# Antibody substitutions against RsfS

The target is the bacterial ribosomal silencing factor RsfS.

Target sequence: MEEIKKVVELLDEKKGEDIKIIDVEGISPITDYMIIASAETQKHARTMAENVKVKMKKDLGVNCEHLDGYDNGEWIIMDYFDFLVHIFLKNTREFYDIENLYRDSKEVAIND

Starting Fv, with heavy (HC) and light (LC) chains each numbered sequentially: VH: QVQLQQSGADLVRPGASVKLSCTASGFTIKRDYIHWVKQRPEQGLEWIGRIKVNKQTTKYAPKFQDKATLTADTSSNTAYLQLSSLTSEDTAVYYCGRGKFIISWGQGTTLTVSS VL: DIVMTQSQKLMSTSVGDRVSITCKASQIVLNFVAWYQQKPGQSPKPLIYLASNRNTGVPDRFTGSGSGTDFTLTINNVQSDDLADYFCLQTLFSPMTFGAGTKLELK

Structure prediction before any mutation:
Amino acid sequence: MEEIKKVVELLDEKKGEDIKIIDVEGISPITDYMIIASAETQKHARTMAENVKVKMKKDLGVNCEHLDGYDNGEWIIMDYFDFLVHIFLKNTREFYDIENLYRDSKEVAIND
Amino acid sequence: QVQLQQSGADLVRPGASVKLSCTASGFTIKRDYIHWVKQRPEQGLEWIGRIKVNKQTTKYAPKFQDKATLTADTSSNTAYLQLSSLTSEDTAVYYCGRGKFIISWGQGTTLTVSS
Amino acid sequence: DIVMTQSQKLMSTSVGDRVSITCKASQIVLNFVAWYQQKPGQSPKPLIYLASNRNTGVPDRFTGSGSGTDFTLTINNVQSDDLADYFCLQTLFSPMTFGAGTKLELK
Repeated sequence: MEEIKKVVELLDEKKGEDIKIIDVEGISPITDYMIIASAETQKHARTMAENVKVKMKKDLGVNCEHLDGYDNGEWIIMDYFDFLVHIFLKNTREFYDIENLYRDSKEVAIND
Repeated sequence: QVQLQQSGADLVRPGASVKLSCTASGFTIKRDYIHWVKQRPEQGLEWIGRIKVNKQTTKYAPKFQDKATLTADTSSNTAYLQLSSLTSEDTAVYYCGRGKFIISWGQGTTLTVSS
Repeated sequence: DIVMTQSQKLMSTSVGDRVSITCKASQIVLNFVAWYQQKPGQSPKPLIYLASNRNTGVPDRFTGSGSGTDFTLTINNVQSDDLADYFCLQTLFSPMTFGAGTKLELK
């Protein structure tokens, strides 16, 4: 949770929108949580991803295992082993409707 | 350089249990996922489950929930698949696989269950 | 369980051709699809992960594409060494499920 809260903070620091945490431990074989955020432009998405990658390493010593879609910027996936970070352009997020794919999952509150 | 070395072929009797091993070299399993996959010629590839080694947590496909037990020993860098109450339906090749998206495979272990 | 359908079980081709092997998921799996090559008596060889990323050592003539439900493995300039079975796998939902495979044979 410390790492997840830090990622949310870093996404928000770069004005990430509609940031949600979904607990998928009971549903997904590849991750425990998904952090989902929206960006306005491809450059904005890349800026958010870079801030997360750099400061997770700097402040917590945590490396991103895999970074997918960074150059394109429409949908960036950051693999932090226990969780995945999804940074979408708004229209791409609407198209996939990723929250509804996991309707049986629990949204995680970030307060505390 | 990255390798998953699986235990050798095994012949066992119905009703017995067996424990198959998968030893990693070139990486540590401590911070990784190890998957197990069953293959029979007419049934194709079936995902048995995976162990997330850092937390020692497992997920199983429902059809293997009562058949398979996944464990891992970080000190020996080895993952295990235990199969219980063996029947002829358990005759297959069993593979271990590494990573979230199964990016490396062991060579396979042939298990034959025969009376 | 999510069904991964590879509608063509057998494809015949010639060296130098371009072949496209398809895989359709029974529900949206985003881009969480992997592709594997398997030759008789061998373990699967990883080709593609996350729909379009080549695994280490995979030649450029193998490309993956698609997202959502429809996925394609394309082999450009087919070589005789490409005679094998090809399987897709969805990794997003438990249980992970494989396609039944497409056998590629050379004429």

All structures and binding outcomes here are computed predictions, not measurements.

## 1. What do HC D32W and HC K52I do?

The pair is predicted to be tolerated, and the starting design remains the current lead. In CDR-H2, I52 keeps contact with target F81 but cannot form lysine's salt bridges to target D32 and D82. HC K55 picks up D82, perhaps compensating. HC position 32, in CDR-H1, only grazes F81 either way.

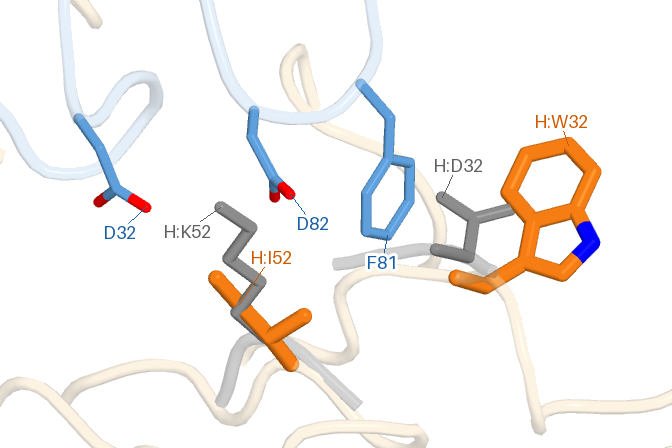
HC K52I and D32W near target D32, F81 and D82, with old side chains gray, new ones orange and target residues blue. Throughout, dashed lines are the polar contacts of just the one model drawn; the text follows the consensus of the predictions, so the two can differ.

## 2. How do HC N54R and LC N31D fare?

By the model, binding is about as likely as before, so neither is kept. HC R54 trades contact with target F81 for a salt bridge to D82. In CDR-L1, D31 still touches target W75 but puts negative charge near D68. Attraction and repulsion may cancel.

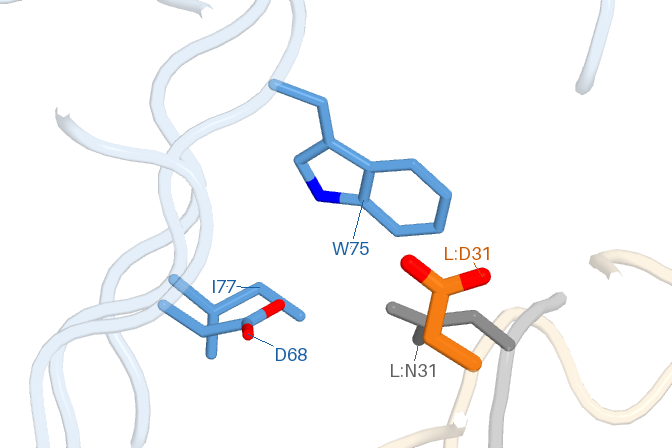
LC N31D with target D68, W75 and I77.

## 3. What follows from LC L30Q, F32Y and S94A?

This design is less likely to bind, by the model, and is dropped. In CDR-L1, L30 lies against target W75, Y96, I98 and L101; polar glutamine retains only W75 and hydrogen-bonds to Y102. Y32 adds a hydrogen bond to target H86 but loses I77, while A94 in CDR-L3 preserves serine's contacts. The new bonds probably fail to repay the lost hydrophobic packing.

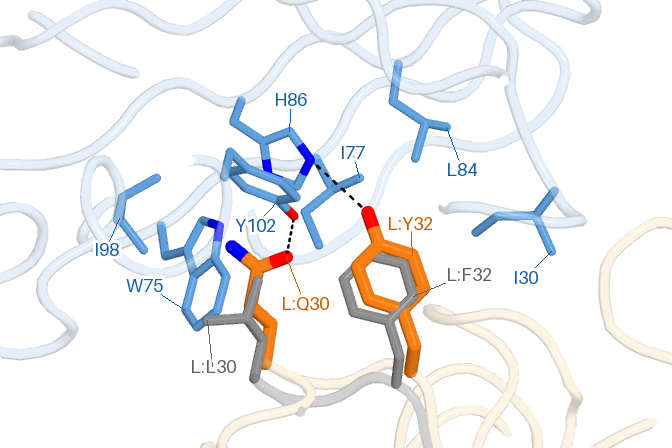
LC F32Y and L30Q among target I30, W75, I77, L84, H86, I98 and Y102.

## 4. What happens with HC K100N and LC Y49N?

Together they are predicted to be severely damaging and are discarded. K100 in CDR-H3 forms a salt bridge with target D79 and both packs against I30 and F81 and hydrogen-bonds to their backbones. Shorter, neutral asparagine manages only hydrogen bonds to I30 and D79. In the LC framework, N49 largely gives up tyrosine's contact with target H66.

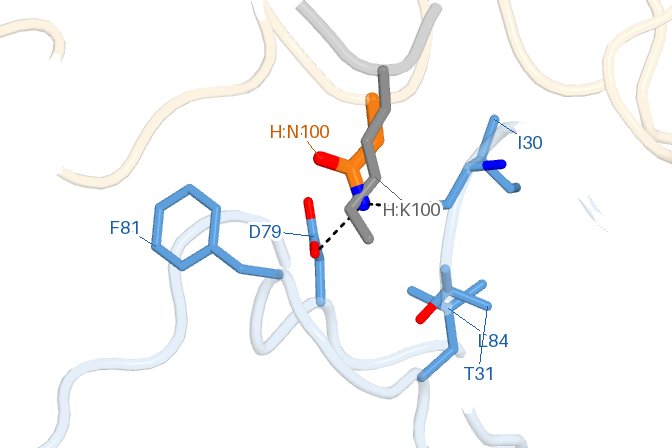
HC K100N with target I30, T31, D79, F81 and L84.

## 5. What about HC K100L with LC S94W?

The model makes this variant far less likely to bind, so the current lead stands. HC L100 touches target I30, D79 and L84 but offers no charge or side-chain hydrogen bonds. LC W94 merely repeats serine's contacts with target I27 and P29. Losing lysine's amino group is a plausible cause, though tryptophan's bulk may contribute.

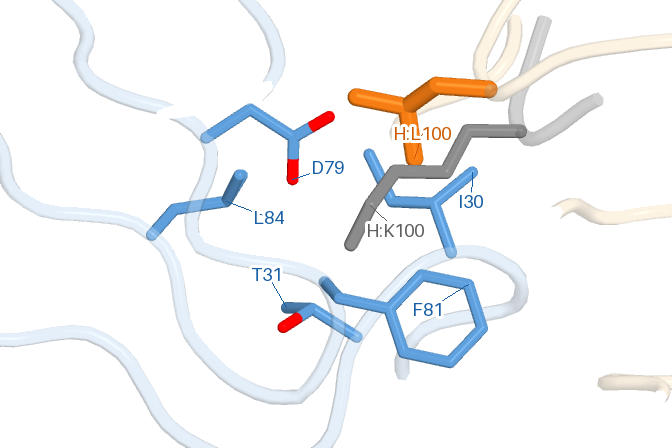
HC K100L with target I30, T31, D79, F81 and L84.

## 6. How does the model treat HC D32E, LC F93L and LC S94A?

The combination is predicted to be advantageous and becomes the current lead. In CDR-L3, L93 holds target Y102 but releases I27. A94 keeps the P29 contact and the backbone hydrogen bond to target I27, which needs no hydroxyl. HC E32 stays marginal to target F81, while neighbouring HC Y33 shifts a hydrogen bond from F81 to T31. These contacts do not clearly explain the gain.

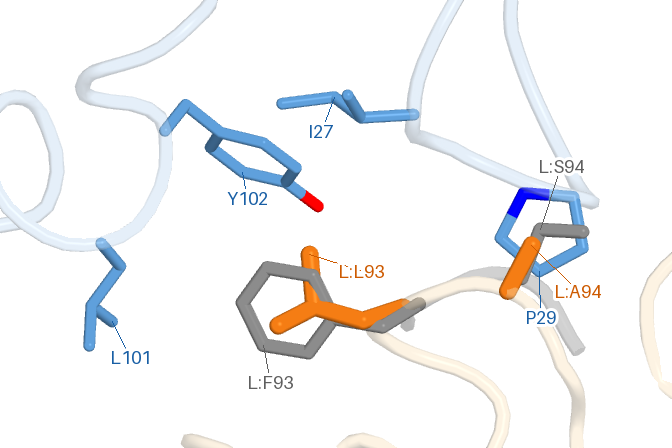
LC F93L and S94A with target I27, P29, L101 and Y102.

## 7. What comes of HC N54I and LC T91V?

The design becomes more likely to bind, by the model, and both substitutions carry forward. In CDR-L3, valine replaces threonine's hydroxyl with a methyl and turns a glancing contact with target I30 into real packing. HC I54 loses a hydrogen bond to target D82 and only brushes F81. The greasier fit at I30 may be the benefit, but this step cannot separate the two.

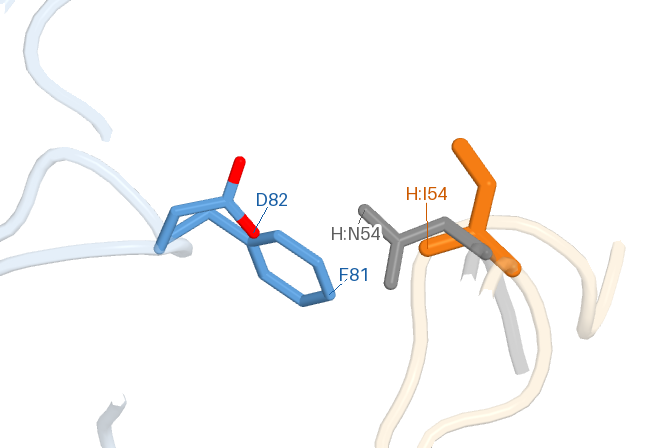
HC N54I beside target F81 and D82.

## 8. What is the effect of LC I28G and L30P?

These CDR-L1 substitutions are predicted to be highly damaging and are not retained. Glycine has no side chain to cover target L101, and proline keeps W75, Y96 and L101 but misses I98. Both could also reshape the loop. Farther away, HC R31 loses its salt bridge to target E65.

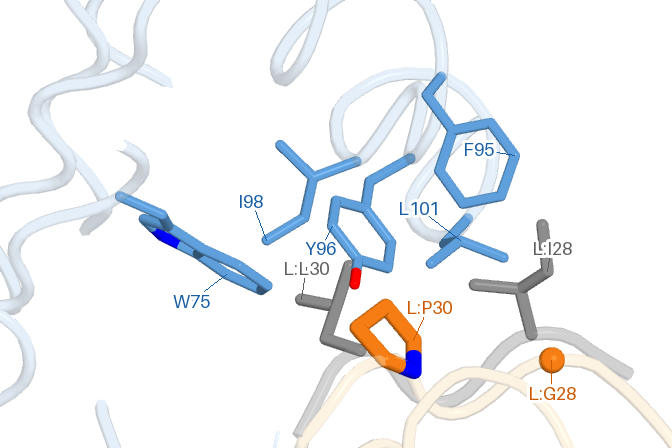
LC L30P and I28G facing target W75, F95, Y96, I98 and L101.

## 9. Where do HC E32Y and LC Y49V lead?

Binding becomes much less likely in the model, leaving the current lead in place. Small LC V49 scarcely reaches target H66, and HC Y32 only skims E65 and F81. Beside it, HC R31 loses both E65 and F81, and HC Y33 loses its hydrogen bond to target I30, suggesting a disturbed CDR-H1.

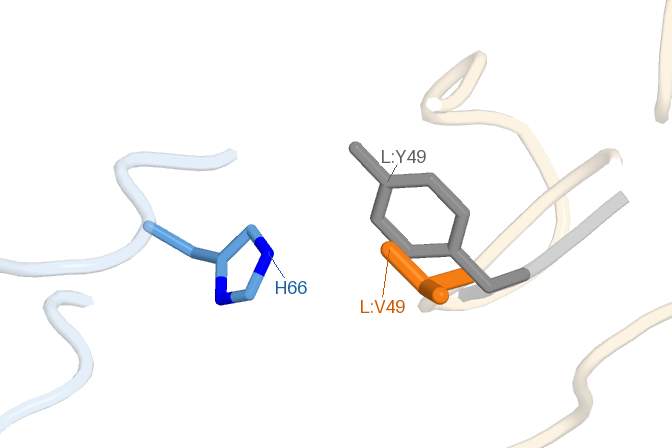
LC Y49V beside target H66.

## 10. What do LC I28S, L30D and L92F change?

The trio is predicted to be strongly damaging and is set aside. S28 still meets target L101, and F92 in CDR-L3 matches leucine's contacts with L101 and Y102. D30, however, keeps only target W75 from its hydrophobic patch. A carboxylate suits that surface poorly, making it the likeliest cause.

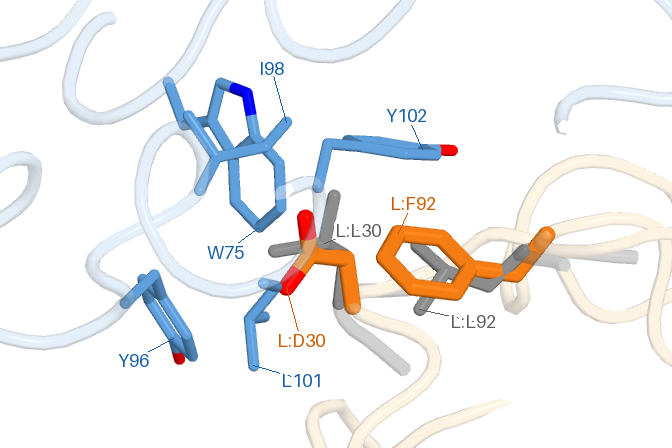
LC L92F and L30D with target W75, Y96, I98, L101 and Y102.

## 11. How do HC K59S and LC L92A turn out?

This step is predicted to be advantageous and supplies the new current lead. In CDR-H2, serine gives up lysine's hydrogen bond to the target G26 backbone and makes no lasting contact. LC A92 sheds packing against target L101 and Y102 but keeps its backbone hydrogen bond to Y102. LC L93 now reaches target L101 and LC S67 rests against Y96, so trimming may let neighbours settle, though the reason is uncertain.

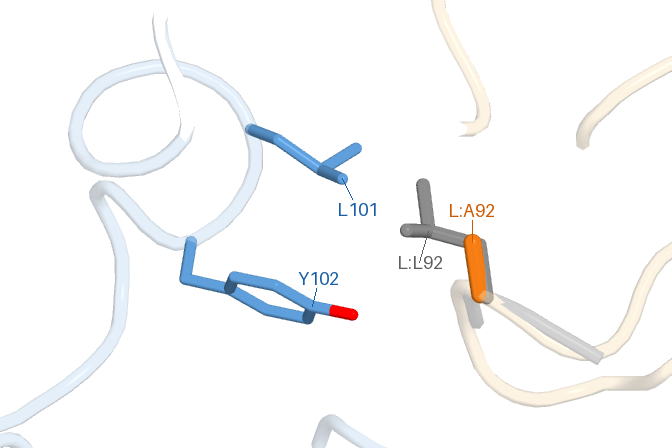
LC L92A with target L101 and Y102.

## 12. What results from HC R50I and LC L30F?

By the model, the variant is far less likely to bind, and neither substitution stays. In CDR-H2, isoleucine cannot supply arginine's hydrogen bond to the target P29 backbone. LC F30 touches the same residues as leucine, but LC N31 loses target W75 and LC F32 loses target I30. The missing bond, crowding by the ring, or both could be responsible.

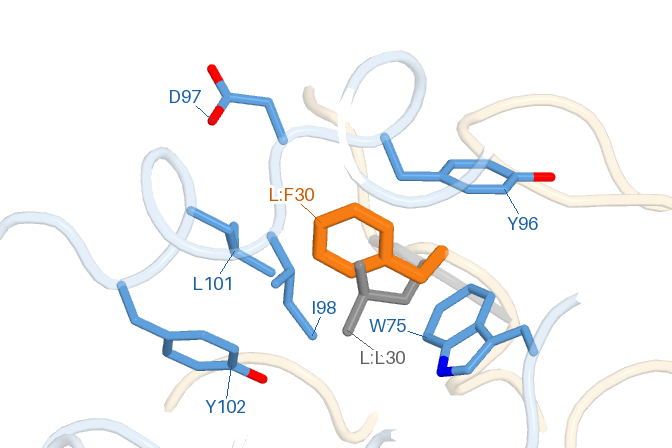
LC L30F with target W75, Y96, D97, I98, L101 and Y102.

## 13. What happens with HC K100F, LC F32W and LC A94I?

The set is predicted to be damaging and is dropped. HC F100 lies against target I30, H66 and L84, without the D79 salt bridge or backbone hydrogen bonds. LC W32 gains no partners, while LC I94 extends its packing across target G26 to P29. Added nonpolar contact apparently cannot replace lysine's polar interactions.

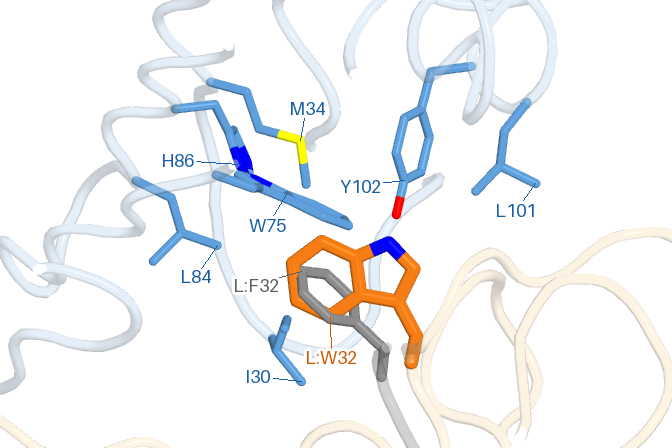
LC F32W with target I30, M34, W75, L84, H86, L101 and Y102.

## 14. How do HC I54V, LC Y49M and LC L50W fare?

They are predicted to be tolerated, and the current lead is unchanged. HC V54 remains peripheral to target F81. LC M49 lets go of target H66, but W50 in CDR-L2 moves from leucine's partner D68 onto H66 and I77, and LC N31 hydrogen-bonds to D68. Tryptophan may be covering for the missing tyrosine.

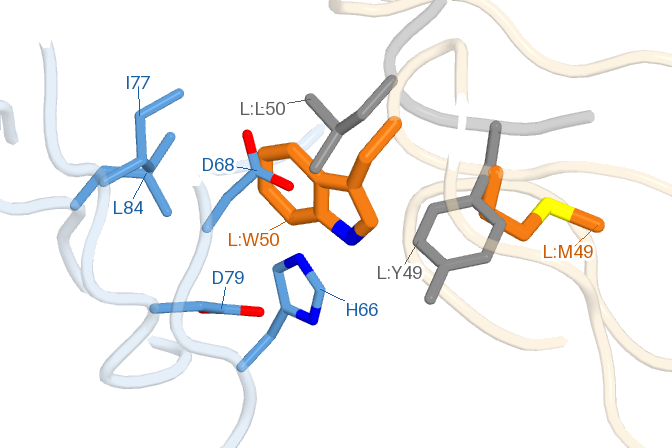
LC L50W and Y49M with target H66, D68, I77, D79 and L84.

## 15. What follows from LC Y49H, A92Q and L93Y?

The model rates this design less likely to bind, so it is not adopted. Q92 adds packing against target Y102, and Y93 reaches I27 and hydrogen-bonds to the L101 backbone. But H49 leaves target H66, and LC S67 loses its hydrogen bond and packing with Y96. Those framework losses may outweigh the CDR-L3 additions.

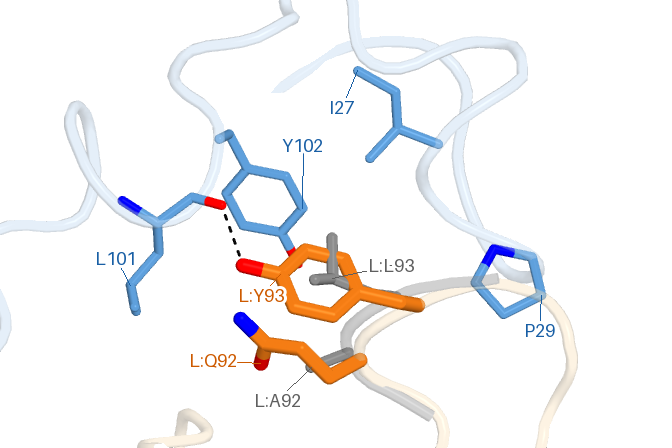
LC L93Y and A92Q with target I27, P29, L101 and Y102.

## 16. What do HC Y33Q and LC V91I do?

The pair is predicted to be damaging and is not kept. In CDR-H1, glutamine preserves the hydrogen bond and packing with target I30 but loses F81, as do the side-chain contacts of HC K52 and K100. LC I91 meets target I30 just as valine does. The tyrosine ring probably helps organize the packing around F81.

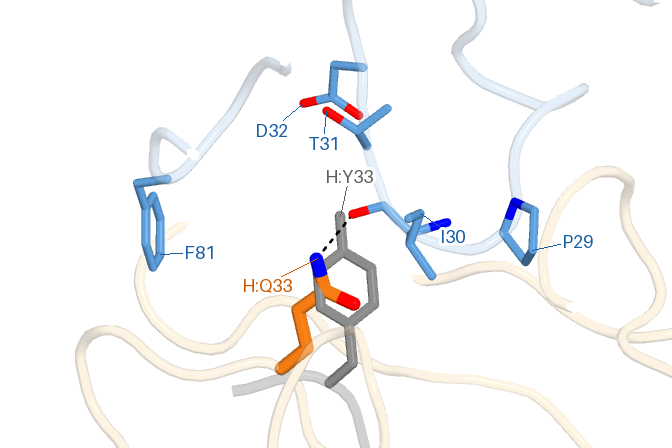
HC Y33Q with target P29, I30, T31, D32 and F81.

## What does RsfS want from a binder?

The best design comes from step 11 and is far more likely to bind than the start, by the model, with a confidently predicted interface. It carries HC D32E, N54I and K59S, and LC T91V, L92A, F93L and S94A.

Final sequence: VH: QVQLQQSGADLVRPGASVKLSCTASGFTIKREYIHWVKQRPEQGLEWIGRIKVIKQTTSYAPKFQDKATLTADTSSNTAYLQLSSLTSEDTAVYYCGRGKFIISWGQGTTLTVSS VL: DIVMTQSQKLMSTSVGDRVSITCKASQIVLNFVAWYQQKPGQSPKPLIYLASNRNTGVPDRFTGSGSGTDFTLTINNVQSDDLADYFCLQVALAPMTFGAGTKLELK

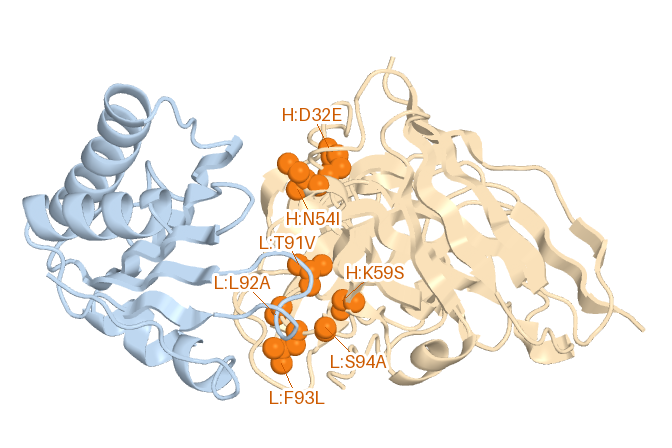
The final complex, with target pale blue, binder pale orange and side chains that differ from the start as orange spheres.

Substitutions were tried in groups, so individual roles are inferred. On the HC, the predictions favor lysine at 100 to pair with target D79 and the I30 and F81 backbones, an aromatic Y33 against F81, and R50 as a hydrogen-bond donor to P29. R31 supplies a complementary charge for target E65.

On the LC, they favor leucine at 30 for the target's W75, Y96, I98 and L101 patch, with F32 and V91 against target I30. Modest nonpolar side chains suit LC 92 to 94, where the backbone provides the hydrogen bonds to target Y102 and I27. Target H66 appears to want an aromatic partner, from LC 49 or 50.

The predictions argue against removing the charge at HC 100, making LC 30 polar, proline or aromatic, and enlarging LC F32. Extra contacts at the expense of these positions bring no predicted gain.